Tuning a minibinder against an FMN reductase

This site on an FMN reductase from Alphaproteobacteria posed a mixed chemical problem. A leucine and a phenylalanine shared a helix with an aspartate and an arginine, beside a loop carrying proline, alanine and histidine. A binder had to cover greasy side chains while accommodating their polar neighbours. All structures and effects described here came from computation, not from experiment.

Target sequence: MHMEILSGNPSPAGRTSRLALDVGQELASCLDLPAPEEVIELSAYASGLFEWGNATIAELKARLDASRFIVIATPTYKASYTGLLKAFLDTYSAGDLAGHVVVPVFTGGSPAHSLAPDFTLRPLLVELGASVPTPSLYVVSSLLDGENTVAADFVHDNRFTLKGAAHGLRLLEESAA

Starting 74-residue binder: SRRAARLYAALRPYFSAYMARRIMRLLSKGQMSLADVAEFLRMQYEGTSDEETRRRIDYVMDFLKRMEREDAAQ

A model of the two together, with the target as the first chain:
């Protein structure tokens, strides 16, 4: 069992990607999984998202299918996730993410958007069949400047839920074998 | 507490049990304020034409304004 880190930010390698990787590394430590070393930047895949049968998109989806935990991170655009992330998720059919645990991570400019992840992305992920056992993480971007404990605190606060989800995935893998 | 129970109950006309508990936790950690919840509700109000949904949002917003006044009087 391993995890993948996905960012829907059109601008790669920013604060959203750094937070996503930090969350993934804290999850790996919490769940005794290999630490992720990179973030999949959806911006690198934008040209293929609307092409039928695009091989690069198929390879990305196969990579995600091989994982069990997926951190999906996005900046907050218009009180929601990005159009880039939506375009990627639209390549899935209902139920296609069954057997995956998703941890949604948002960055934004205002505390008033703190509920946006659970009003927008979480319903979409559930439609696609993903398990979303924790609350989404929403972080006002300025809190990520300098040293911070945001990722560590989030994972610690949800550690029992996360460990339960990981145990359930291991049982499902054993049953399928 | 009685204040927390009153607030939770006041959120439920619009928010699911899950979302109401989410709001309560964010408030208790100082990650949202009552004003932030009210601003969120204003955005939802503007984003819908459904009269019943708007009435539910109005009920919650009115309660939040009352609670803010109570808190300020402390």
């Amino acid at each position: 069992m391993h995890m993948e880190i996905l960012s829907g930010n059109p601008s790669p390698a920013g604060r959203t990607s750094r937070l996503a990787l930090d969350v993934g590394q804290e999850l790996a430590s919490c769940l005794d999984l290999p630490a992720p070393e990179e973030v999949i930047e959806l911006s690198a895949y934008a040209s293929g998202l609307f092409e039928w049968g695009n091989a690069t998109i198929a390879e990305l989806k196969a990579r995600l299918d091989a994982s069990r935990f997926i951190v999906i991170a996005t900046p907050t655009y218009k009180a929601s996730y990005t159009g880039l992330l939506k375009a990627f998720l639209d390549t899935y059919s209902a139920g296609d993410l069954a057997g995956h645990v998703v941890v949604p991570v948002f960055t934004g400019g205002s505390p008033a958007h703190s509920l946006a992840p659970d009003f927008t992305l979480r319903p979409l992920l559930v439609e696609l069949g993903a398990s979303v056992p924790t609350p989404s993480l929403y972080v006002v971007s300025s809190l990520l400047d300098g040293e911070n404990t945001v990722a560590a605190d989030f994972v610690h606060d949800n550690r029992f839920t996360l460990k339960g989800a990981a145990h359930g995935l291991r049982l499902l893998e054993e049953s399928a074998a | 507490s009685r204040r927390a129970a009153r607030l939770y109950a006041a959120l439920r006309p619009y928010f699911s049990a899950y979302m109401a508990r989410r709001i309560m936790r964010l408030l208790s950690k100082g990650q949202m304020s009552l004003a932030d919840v009210a601003e969120f509700l204003r955005m939802q109000y503007e984003g819908t034409s459904d009269e019943e949904t708007r009435r539910r949002i109005d009920y919650v917003m009115d309660f939040l304004k009352r609670m803010e006044r109570e808190d300020a009087a402390q």

The binder met the target mainly through its second and third helices. Each trial was built on the best design so far, called the parent, and compared with it. Mutations always refer to the binder.

Trial 1 combined Y14L, Y18W and D36R. Loop residue Y14 grazed target F119, Y18 on helix 2 lay against target D118 and R122 and hydrogen-bonded to the former, and D36 on helix 3 rested on target P111. The variant was predicted to bind far worse. It had no reliable binding geometry, and the loss could not be assigned to any one mutation.

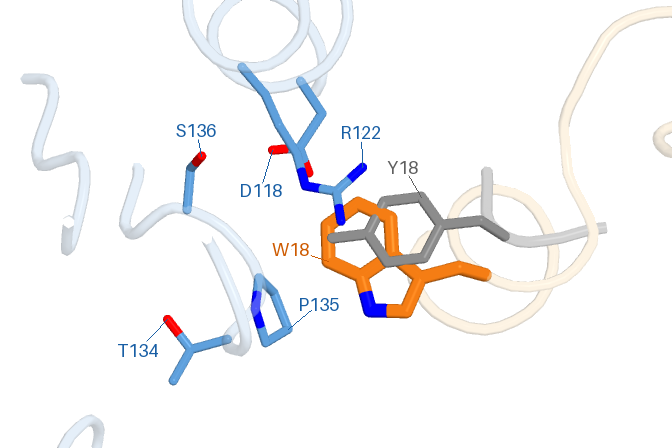
Y18W laid onto the parent's pose near target D118, R122 and P135, with the old side chain gray, the new one orange and target residues blue. Dashes in these pictures mark polar contacts in a single prediction; some don't hold up in repeat predictions, and the text doesn't count them.

Trial 2 made M43E on helix 3, where methionine had touched target A112 and H113. The modelled interaction got much stronger, and this design became the parent. The glutamate hydrogen-bonded to H113, suggesting that the histidine was better served by a polar partner. Binder M32 and D36 also gained contact with target A112, as did binder Q44 with target F119.

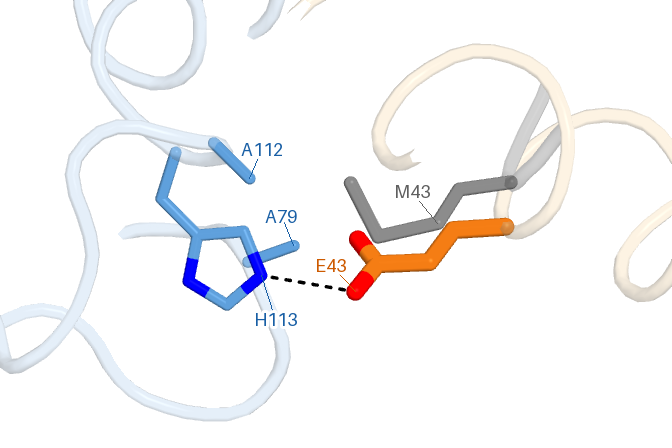
M43E beside target A79, A112 and H113.

Trial 3 brought together M19E, L26F and F40Y. On helix 2, M19 touched target L115, D118 and F119, and L26 touched target S114; F40 on helix 3 covered L115 and F119. The combination underperformed badly in silico, leaving no dependable placement. A carboxylate beside D118 and two hydrophobic residues was a plausible liability, though either enlarged side chain could also have contributed.

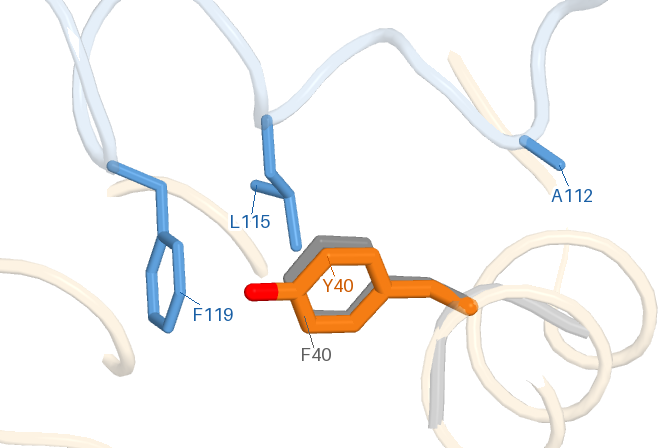
F40Y superimposed on the parent's pose, with target A112, L115 and F119.

Trial 4 tested M19L alone, replacing the methionine that spanned target L115, D118 and F119. Predicted binding was essentially unchanged, so the parent stayed. Leucine kept D118 and F119 but lost L115, perhaps because its branched side chain had less reach.

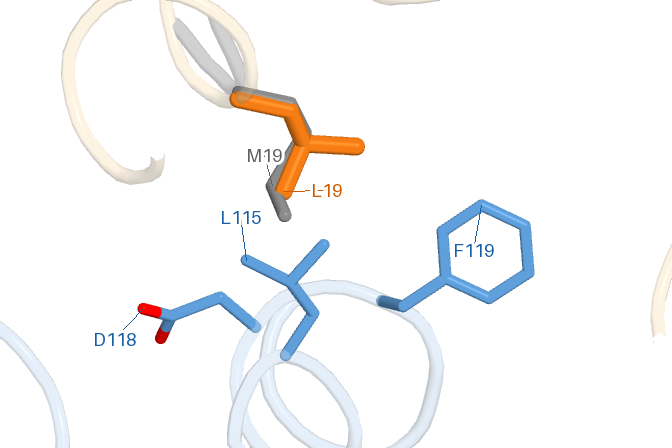
M19L with target L115, D118 and F119.

Trial 5 introduced Q44V on helix 3, where glutamine leaned on target F119. The variant performed about as well as the parent in silico and was not kept. Valine still touched F119. Elsewhere, binder Q31 gained a hydrogen bond to the backbone of target Y138 while binder F15 lost target L115, changes that may have offset each other.

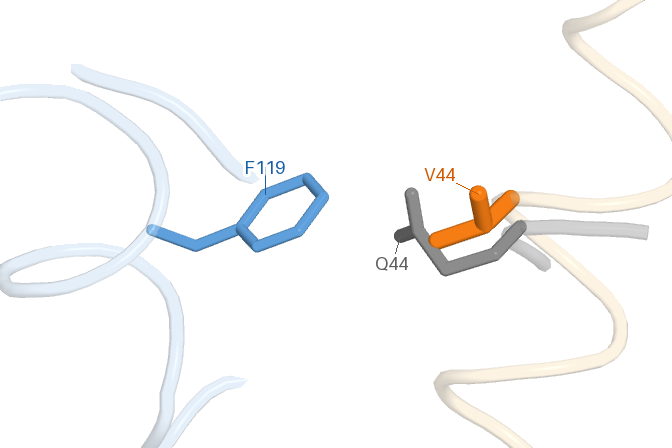
Q44V next to target F119.

Trial 6 made I23A, shortening a helix 2 side chain that sat against target L115. This was predicted to improve binding and was carried forward with M43E. Alanine still touched L115, binder L26 now reached it too, and binder Y14 settled onto target F119 as Q44 drew away. The smaller residue may have let helix 2 fit more closely around the target leucine.

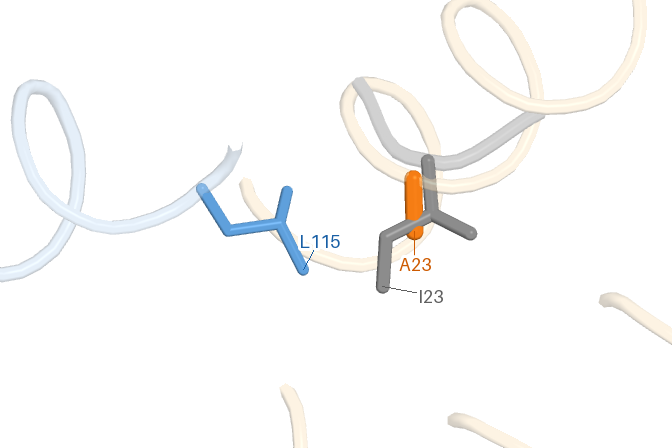
I23A facing target L115.

Trial 7 applied M19L to this new parent, in which methionine still contacted target L115, D118 and F119. The modelled interaction got weaker. Leucine again missed L115, and binder Y14, F15 and D36 lost target F119, L115 and P111, respectively. New contacts, including binder F15 with F119 and a hydrogen bond from binder Q31 to target S114, evidently did not compensate. Methionine's reach may have mattered more once position 23 was small.

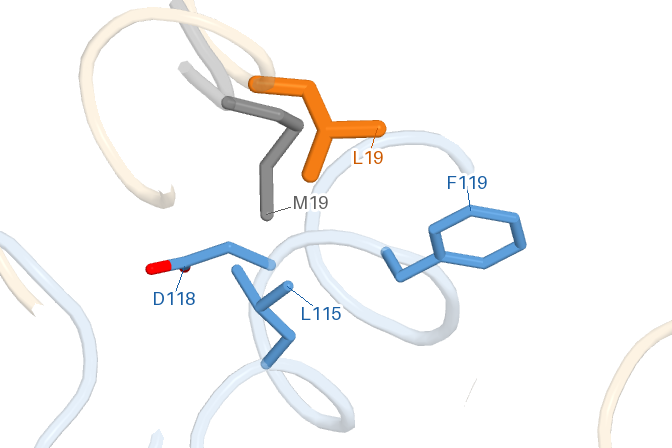
M19L among target residues L115, D118 and F119.

Trial 8 combined L26A, E39V and Q44R. L26 lay against target S114 and L115, E39 on helix 3 met target A112, and Q44 only brushed target F119. Together they were predicted to impair binding severely. No credible complex emerged; reduced cover over L115 was one possible cause, but none of these mutations was tested alone.

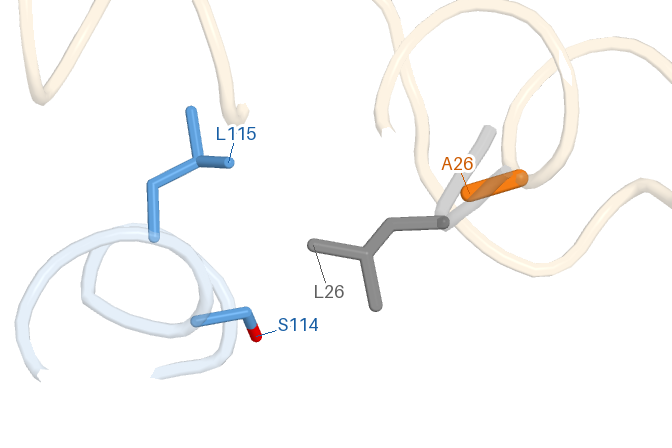
L26A placed on the parent's pose beside target S114 and L115.

Trial 9 made Y18I, replacing the ring that rested on target D118 and R122. The design was predicted to bind far worse and had no well-defined position on the target. A short, branched hydrocarbon probably could not replace tyrosine's flat face and hydroxyl beside those charged residues.

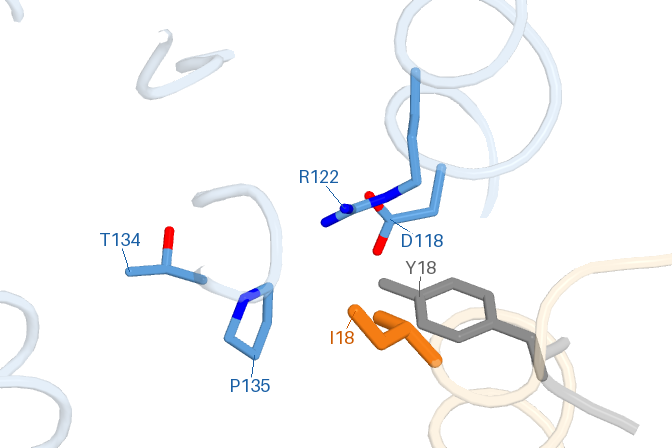
Y18I near target D118, R122, T134 and P135.

Trial 10 introduced R2E and A4D on helix 1 and R21N on helix 2. None of the original residues held a consistent contact with the target. The variant outperformed the parent in silico, and all three mutations were retained. The new residues made no lasting contact either, so the contacts did not explain the gain. A more negative net charge, or acidic residues stabilizing the start of helix 1, might have helped.

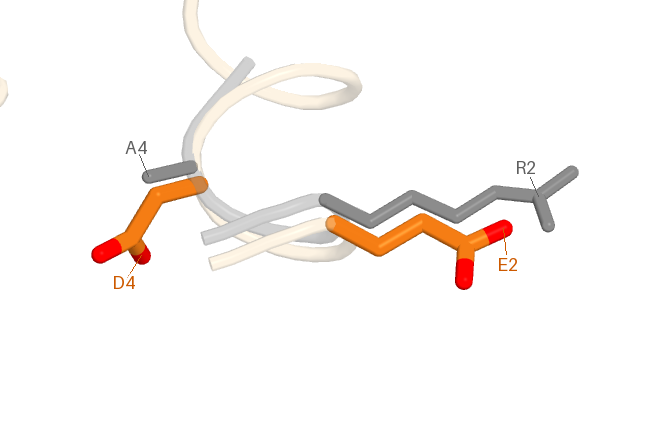
R2E and A4D, with no target residue near enough to be drawn.

Trial 11 tested Y14F, removing the hydroxyl from the loop tyrosine on target F119. The modelled interaction stayed about the same, and tyrosine was kept. Phenylalanine preserved the contact and binder Q44 also touched F119 again, suggesting that the hydroxyl added little.

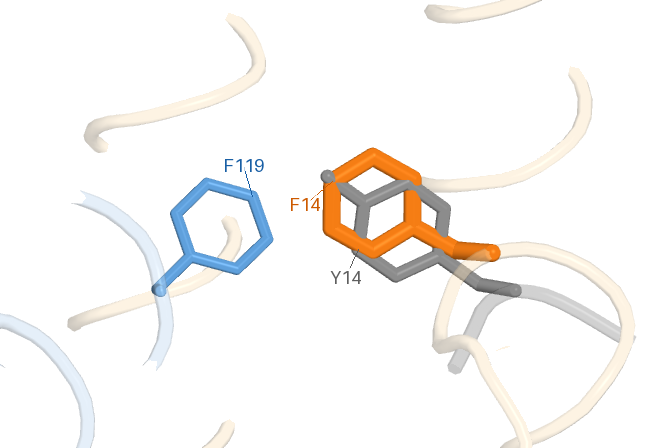
Y14F alongside target F119.

Trial 12 joined Y18R, M32W and D36E. Y18 lay on target D118 and R122, now hydrogen-bonding to the arginine. Loop residue M32 touched target A112, S114 and L115, while D36 touched target P111 and A112. Predicted binding fell sharply, with no trustworthy arrangement to inspect. Repulsion from R122 or crowding at the target loop were reasonable guesses that this trial could not separate.

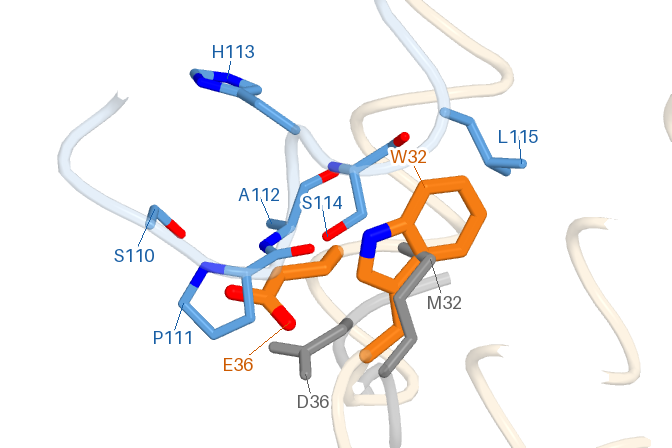
M32W and D36E overlaid on the parent's pose, with target S110 through L115.

Trial 13 made D36S by itself, at the aspartate against target P111 and A112. The modelled interaction became far weaker, and the binder's placement was uncertain. Serine may have been too short or lacked a useful charge. Arginine and glutamate had also fared poorly here, consistent with a need for aspartate's particular size, although both came with other mutations.

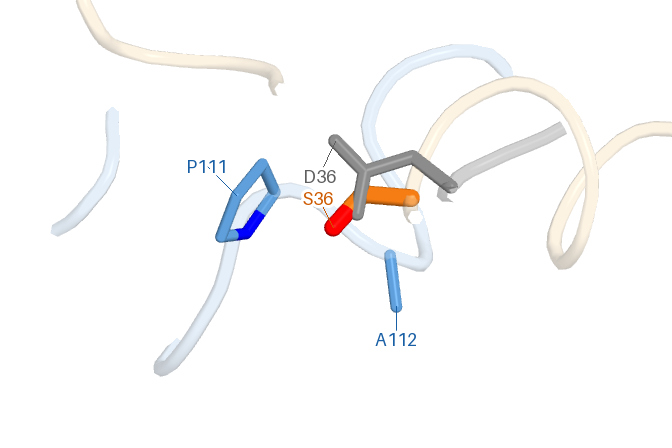
D36S beside target P111 and A112.

Trial 14 introduced F40L, where phenylalanine covered target L115 and F119. This was predicted to impair binding greatly, and no convincing complex formed in the model. Hydrophobicity alone apparently was not enough; the ring's breadth and shape probably helped it span both residues.

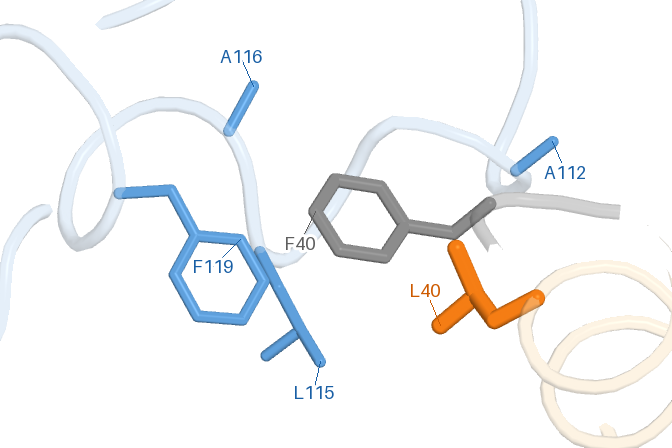
F40L with target A112, L115, A116 and F119.

Trial 15 returned to M19L, now with R2E, A4D and R21N present and methionine still bridging target L115, D118 and F119. The variant underperformed by a wide margin in silico and could not be placed reliably. Shorter reach remained a plausible cause, but the contacts did not explain why the penalty had grown since trial 7.

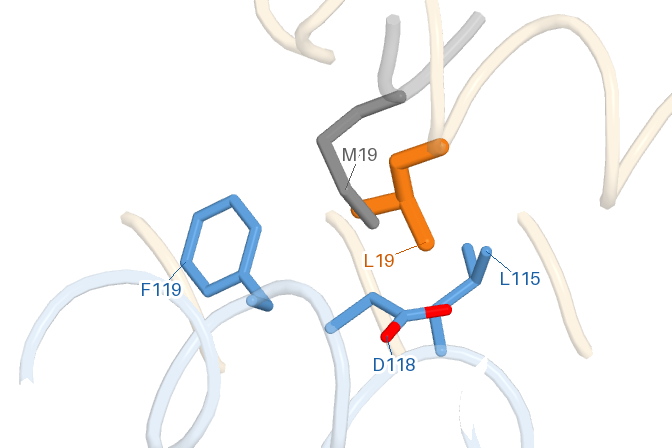
M19L mapped onto the parent's pose near target L115, D118 and F119.

Trial 16 retested Q44V, with glutamine now only skimming target F119. The design was predicted to bind worse. Valine made fuller contact with F119, so the loss was not explained by contacts; its poor helix-forming tendency may have cancelled any benefit earlier and outweighed it here.

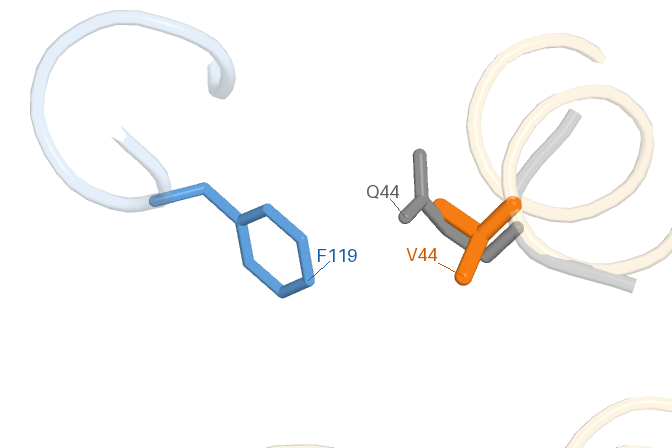
Q44V opposite target F119.

Trial 17 combined Y14F, M19L and R66E. Y14 touched target F119, M19 spanned target L115, D118 and F119, and R66 on helix 4 had no persistent partner on the target. The modelled interaction got much weaker. F14 lost F119, L19 missed L115, and E66 stayed unengaged. Binder R22 gained contact with L115 and a hydrogen bond to the backbone of target S136, and binder F40 reached target A116. Earlier trials made M19L the likeliest cause, without excluding the others.

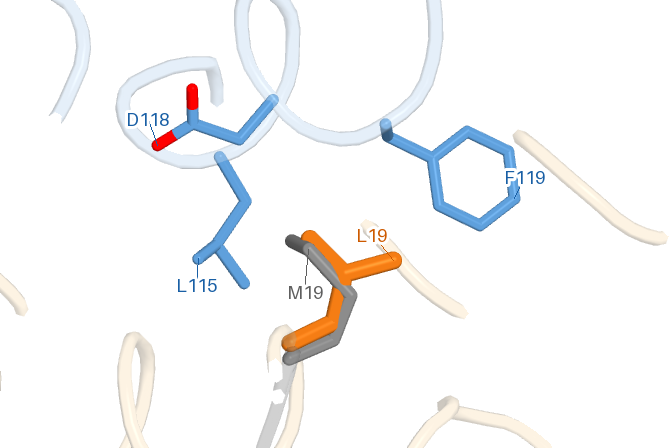
M19L shown against target L115, D118 and F119.

The best design was the one from trial 10, carrying R2E, A4D, R21N, I23A and M43E. It was predicted to bind far better than the start, with a well-defined modelled interface.

Final sequence: SERDARLYAALRPYFSAYMANRAMRLLSKGQMSLADVAEFLREQYEGTSDEETRRRIDYVMDFLKRMEREDAAQ

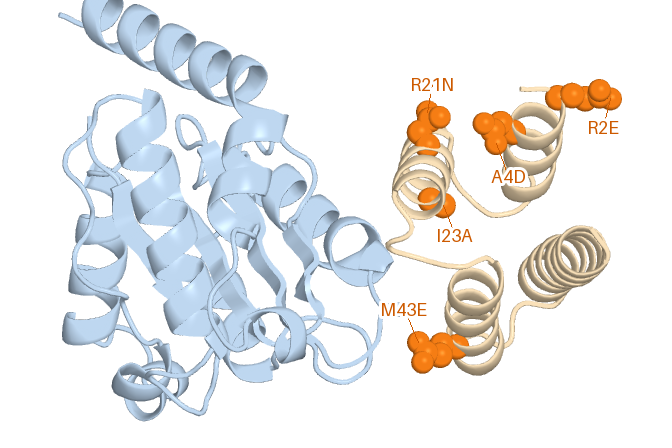
The whole final complex, with the target pale blue, the binder pale orange and side chains that differ from the start as orange spheres.

Overall, the predictions favored hydrophobic cover over target L115 and F119: a long, flexible methionine at binder position 19, phenylalanine at 40 and a small alanine at 23, supported by F15, L26, M32 and either tyrosine or phenylalanine at 14. Around that core they favored tyrosine at 18 against target D118 and R122, aspartate at 36 against target P111 and A112, and a hydrogen-bonding glutamate at 43 for target H113. Binder R22 supplied a salt bridge to D118, and binder Q31 a hydrogen bond to the backbone of target Y138, though neither was varied. A more acidic surface away from the interface may also have helped.

The predictions argued against replacing the rings at 18 and 40 with aliphatic side chains, shrinking 36 to serine, or using leucine at 19 or valine at 44. Those last two looked neutral in an earlier parent, so a tolerated mutation needed rechecking once the rest of the binder had changed.